# Designing a minibinder against a tail assembly chaperone

Target, a tail assembly chaperone: MREFTTSAKVAQQAGDGNKLPDVKFKLDKVEMTCRAPKDAQLAYLVAAASTSRTQEDQVAAVLDFFEQTLDPMSLRVFRKRLLDTDDEFDFSDAMGIFTHVVEEWSARPTGSGSDS

Starting binder: SNNDQTWNVQGKEYNFDSLIEMPESMSYEEVRKLFRDVYEEAKRKGKLLEMLPVIIIIAVYLLMHQ

All structures and effects here are computed, not measured by experiment.

## Mutant 1

Q: Neither Asn3 nor His65, both in binder loops, steadily touches the target. Would I regret ordering Asn3 to Ser with His65 to Asn?

A: Not really; predicted binding is about unchanged. Neither replacement makes steady contact. The starting design remains the template, the best design so far, on which each mutant is built.

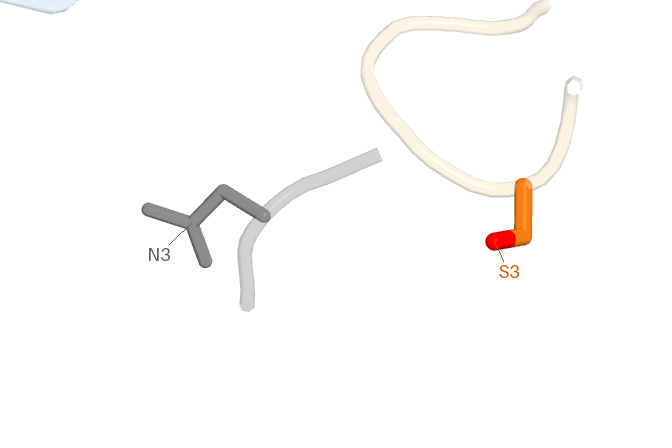
Asn3 to Ser, with the old side chain gray and the new orange; target residues, blue in these close-ups, are too distant to appear. Each close-up shows one of several predicted models, with close polar atoms joined by dashes; only those that persist from model to model count as bonds in the text.

## Mutant 2

Q: Binder Phe35 (helix 2) touches target Thr99, Val102 and Glu103; Ala59 (helix 3) touches target Phe98 and Val102. How does affinity respond to Phe35 to Gln with Ala59 to Pro?

A: Predicted affinity falls sharply. Gln35 hydrogen-bonds to the target's Thr99 backbone, but binder Ile55 loses its contacts. Removing the ring or straining the helix with proline could be responsible.

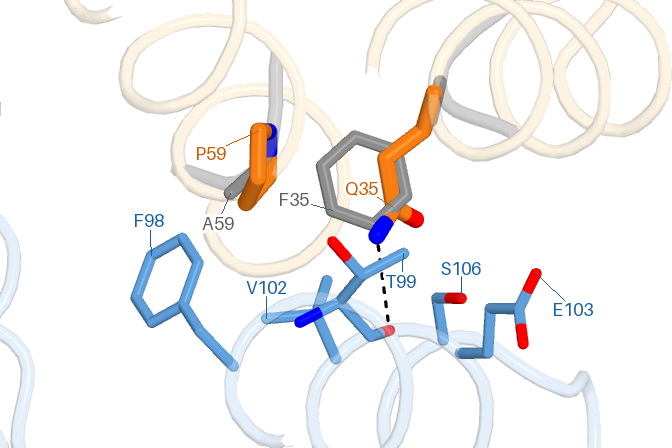
Phe35 to Gln and Ala59 to Pro, near target Phe98, Thr99, Val102 and Glu103.

## Mutant 3

Q: Could Ala59 to Leu alone, facing target Phe98 and Val102, weaken the interaction?

A: Yes, it is predicted to weaken it greatly. No reliable bound arrangement emerges, suggesting there is little room beyond alanine's methyl group.

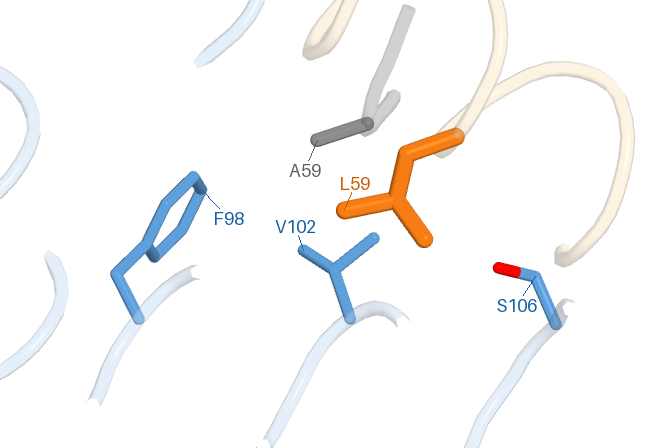
Ala59 to Leu, beside target Phe98, Val102 and Ser106.

## Mutant 4

Q: Leu62 (helix 3) rests against target Val102 and Ser106. Is the binder improved by Leu62 to Phe?

A: It appears not; predicted binding is far worse. Phe62 keeps only Ser106, and binder Arg32 loses hydrogen bonds to target Glu103 and Ser106. The ring probably crowds this site.

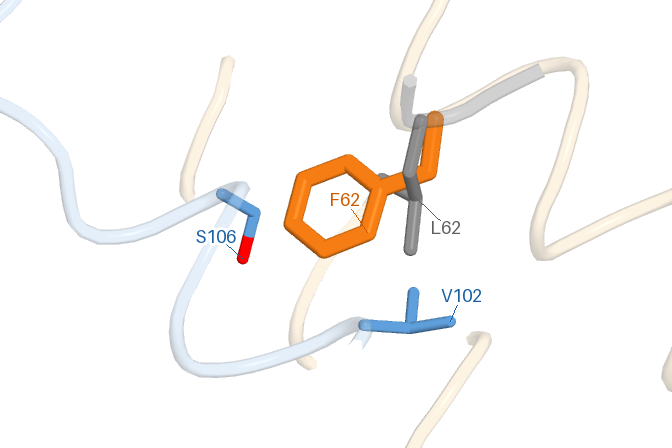
Leu62 to Phe, beside target Val102 and Ser106.

## Mutant 5

Q: Binder Arg36 (helix 2) forms a salt bridge with target Glu103. Is Arg36 to Glu an order I'd regret?

A: No, predicted binding improves, and this becomes the template. Glu36 puts like charges together, so its contacts don't explain the gain. Elsewhere, binder Gln66 gains a hydrogen bond to the target's Trp105 backbone.

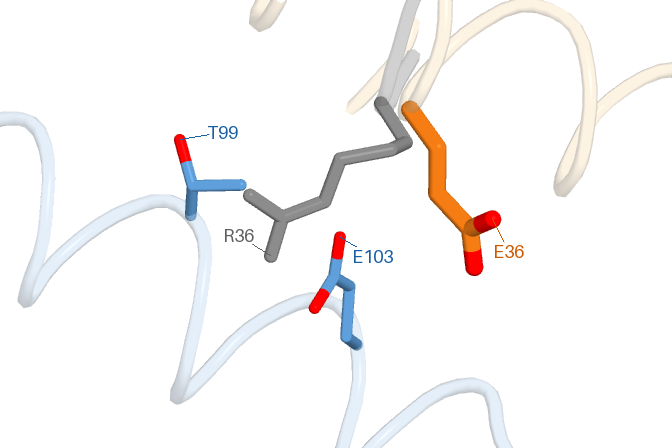
Arg36 to Glu, near target Thr99 and Glu103.

## Mutant 6

Q: Binder Gln5, in a loop, has no steady target contact. What does Gln5 to Arg do to affinity?

A: Predicted affinity falls. Arg5 reaches target Thr51 while binder Phe16 leaves target Ser50, perhaps a poor exchange.

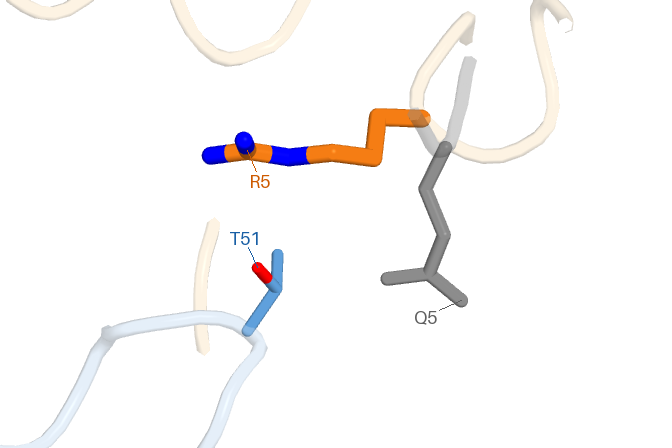
Gln5 to Arg, near target Thr51.

## Mutant 7

Q: In binder helix 3, Leu49 touches target Gln55 and Phe91, and Leu52 touches target Gln58, Val59, Phe91 and Met95. Could Leu49 to Ile with Leu52 to Met weaken binding?

A: Yes, the model has it much weaker. Both positions keep their partners, and Met52 adds target Val62. Contacts don't explain the loss; side-chain shape may matter at either position.

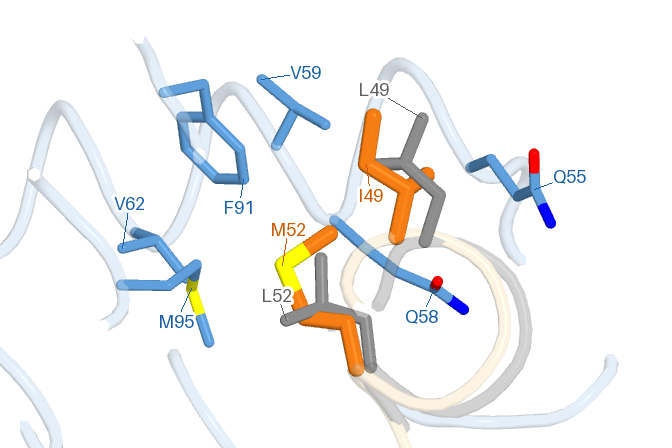
Leu49 to Ile and Leu52 to Met, among target Gln55, Gln58, Val59, Val62, Phe91 and Met95.

## Mutant 8

Q: In the template's helix 3, Pro53 touches target Gln58 and Leu62 touches target Ser106. Do Pro53 to Leu and Leu62 to Ile improve the binder?

A: It appears not; computed binding worsens greatly, with no dependable placement on the target. Added bulk at 53 or branching near the backbone at 62 could be the cause.

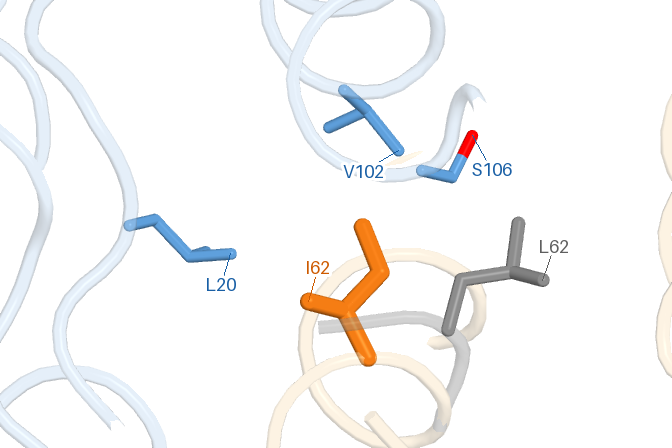
Leu62 to Ile, overlaid on the template's pose near target Leu20, Val102 and Ser106.

## Mutant 9

Q: Binder His65 still lacks steady contact. Would I regret His65 to Asn alone?

A: Probably; predicted binding gets worse. Asn65 makes no steady contact either, leaving the drop unexplained. Its seemingly harmless appearance in mutant 1 involved another template and a second mutation.

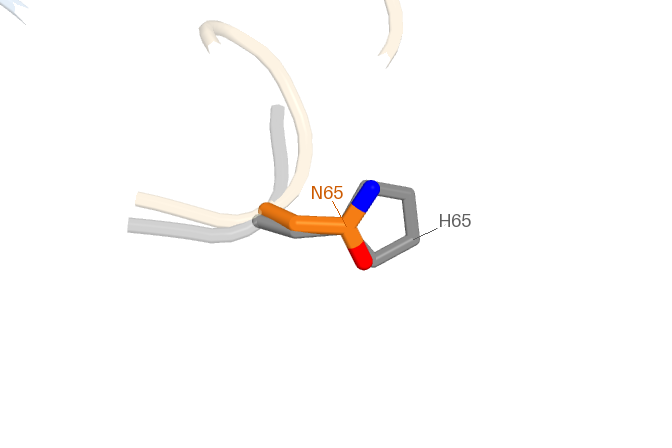
His65 to Asn, with no target residue near enough to draw.

## Mutant 10

Q: Binder Glu36 sits near the like-charged target Glu103. How does affinity change with Glu36 to Asn?

A: Predicted affinity drops, although Asn36 hydrogen-bonds to Glu103. Asparagine favors helices less than glutamate does, which may outweigh that bond.

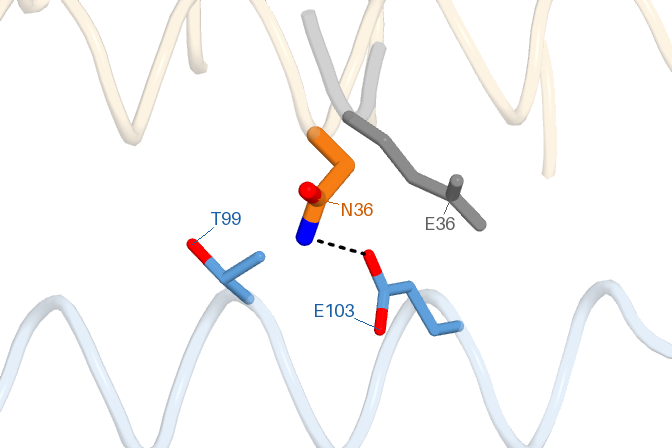
Glu36 to Asn, near target Thr99 and Glu103.

## Mutant 11

Q: Binder Arg32 (helix 2) hydrogen-bonds to target Glu103 and Ser106 and touches Ala107; binder Ala59 faces target Phe98 and Val102. Could Arg32 to Phe with Ala59 to Asp weaken the interaction?

A: Yes, severely, by prediction. No convincing complex results. Phenylalanine cannot supply arginine's hydrogen bonds, and aspartate would bury a charge against nonpolar residues; either might suffice.

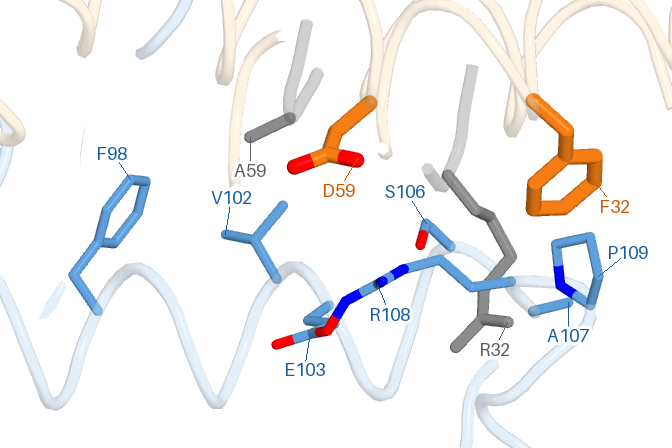
Arg32 to Phe and Ala59 to Asp, near target Phe98, Val102, Glu103, Ser106 and Ala107.

## Mutant 12

Q: Tyr39 (helix 2) covers target Met95, Gly96 and Thr99; Leu48 (helix 3) touches target Ser92. Is the binder improved by Tyr39 to Phe with Leu48 to Ile?

A: It appears not; predicted binding worsens. Both keep their partners and Ile48 adds Met95, but binder Phe16, Arg32 and Leu49 lose contacts. Either mutation might subtly alter how the binder sits.

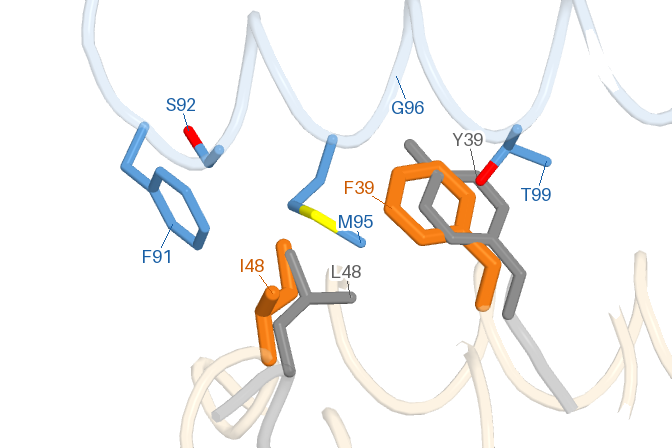
Tyr39 to Phe and Leu48 to Ile, near target Ser92, Met95, Gly96 and Thr99.

## Mutant 13

Q: Binder Phe35 lies against target Thr99, Val102 and Glu103. Would I regret ordering Phe35 to Asp?

A: Probably; predicted binding gets far worse. Asp35 retains only the like-charged Glu103, and the binder shifts. Together with mutant 2, this suggests the site needs a large nonpolar group.

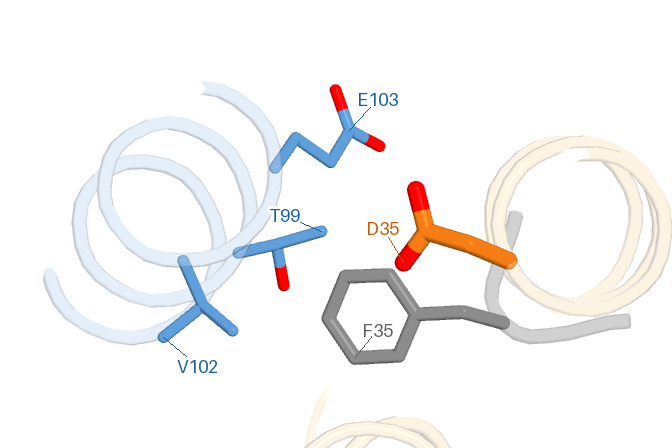
Phe35 to Asp, beside target Thr99, Val102 and Glu103.

## Mutant 14

Q: The binder's C-terminal Gln66 touches target Leu20 and hydrogen-bonds to the target's Trp105 backbone. What happens to affinity with Gln66 to Asp?

A: Predicted affinity falls steeply. Asp66 has no steady contact, and binder Arg32 loses its bond to target Glu103. Aspartate's shorter side chain cannot donate a hydrogen bond, which probably loosens this end.

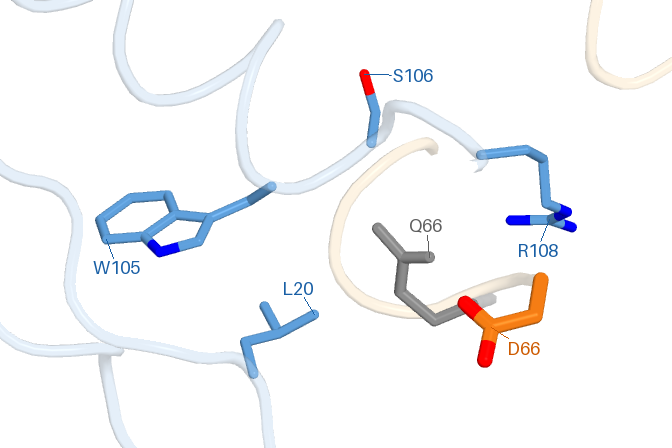
Gln66 to Asp, near target Leu20, Trp105, Ser106 and Arg108.

## Mutant 15

Q: Binder Phe16 (helix 1) touches target Ser50, and binder Glu36 lies near target Glu103. Could Phe16 to Tyr with Glu36 to Lys weaken the interaction?

A: Unlikely; it is predicted to strengthen it, and this becomes the template. Tyr16 spans target Ala49, Ser50 and Thr51, while Lys36 forms a salt bridge with Glu103. Either may help, though arginine also made that bridge and fared worse than glutamate.

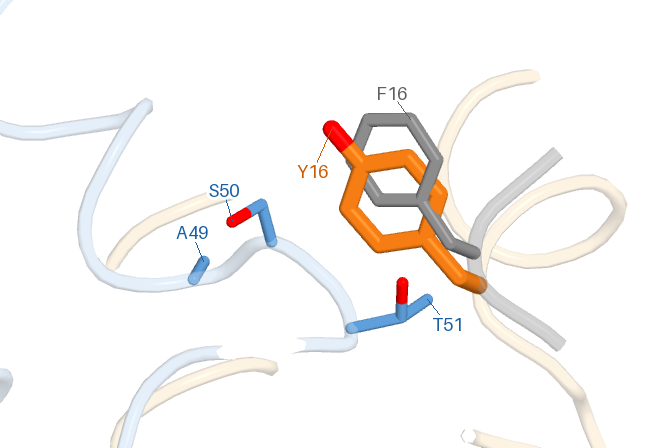
Phe16 to Tyr, beside target Ala49, Ser50 and Thr51.

## Mutant 16

Q: Binder Leu49 touches target Gln55 and Phe91, and its backbone hydrogen-bonds to Gln55. Is the binder improved by Leu49 to Tyr?

A: It appears not; predicted binding barely changes, so the template stays. Tyr49 adds target Val59 but loses the hydrogen bond, perhaps an even trade.

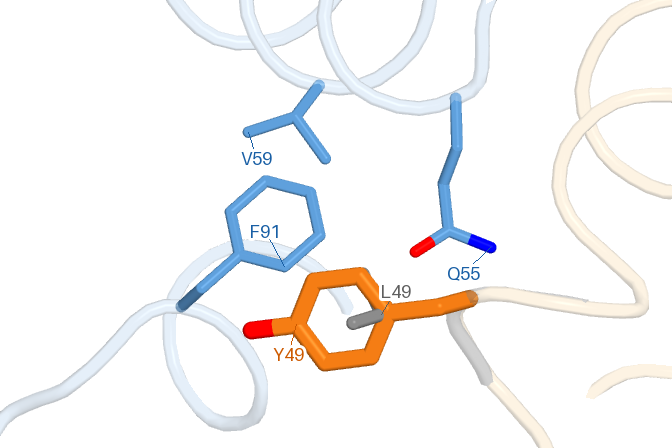
Leu49 to Tyr, beside target Gln55, Val59 and Phe91.

## Mutant 17

Q: Binder Asn3 now grazes target Thr51 and Ser52; Val60 (helix 3) meets target Leu42, Leu45 and Val46. Would I regret Asn3 to Ser with Val60 to Met?

A: Probably; computed binding is much worse. Ser3 has no steady contact, Met60 loses Leu42, and binder Tyr16 trades its partners for target Arg53. The longer methionine is the likelier cause, but it is not tested alone.

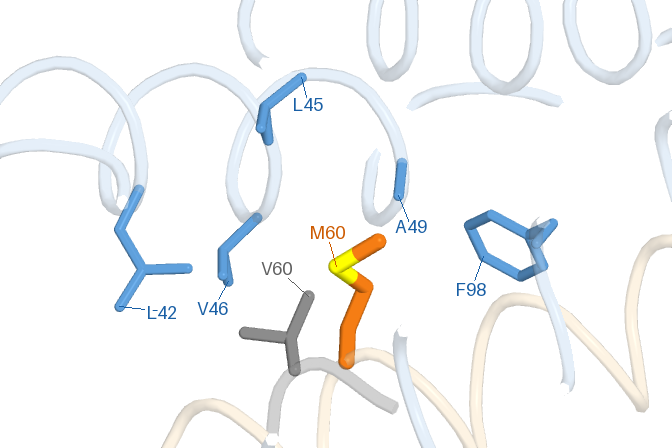
Val60 to Met, near target Leu42, Leu45, Val46, Ala49 and Phe98.

## Mutant 18

Q: In binder helix 2, Tyr28 touches target Ser106 and Tyr39 covers target Met95, Gly96 and Thr99. How does affinity respond to Tyr28 to His with Tyr39 to Trp?

A: Predicted affinity falls. His28 hydrogen-bonds to the target's Ser106 backbone and Trp39 keeps the same partners, but binder Lys36 loses its salt bridge and Ile55 leaves target Met95. The larger ring may displace its neighbors, though either mutation could contribute.

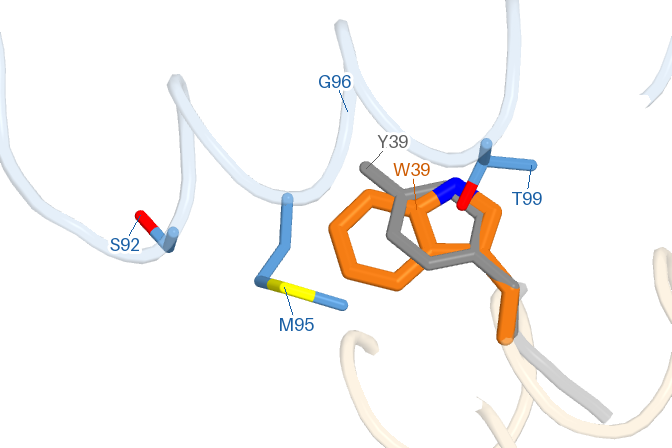
Tyr39 to Trp, near target Ser92, Met95, Gly96 and Thr99.

## What this target wants

The best design is mutant 15, which differs from the start by Phe16 to Tyr and Arg36 to Lys and is predicted to bind far better.

Final sequence: SNNDQTWNVQGKEYNYDSLIEMPESMSYEEVRKLFKDVYEEAKRKGKLLEMLPVIIIIAVYLLMHQ

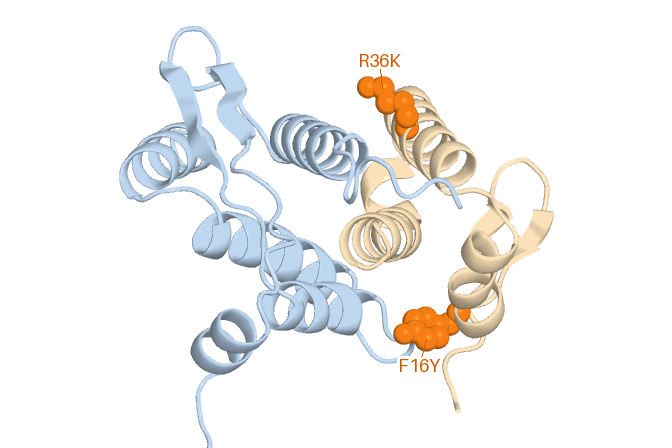
The final complex, target pale blue and binder pale orange, with the changed side chains as orange spheres.

The predictions favor a closely fitted nonpolar face on binder helix 3: Leu52, Ile55, Ile56, Val60, Leu62 and Leu63, with a small Ala59 against target Phe98 and Val102. Position 49 accepts leucine or tyrosine.

On binder helix 2, they favor aromatic Phe35 and Tyr39 along the target helix from Met95 to Glu103, with Arg32 supplying hydrogen bonds. At the edges, they favor Gln66 bonding to the target's backbone, and Tyr16 and Lys36 as a pair.

They disfavor extra bulk at binder positions 59 and 62, aspartate at 35 or 66, and asparagine at 36. A new contact or a conservative substitution is no guarantee of better predicted binding.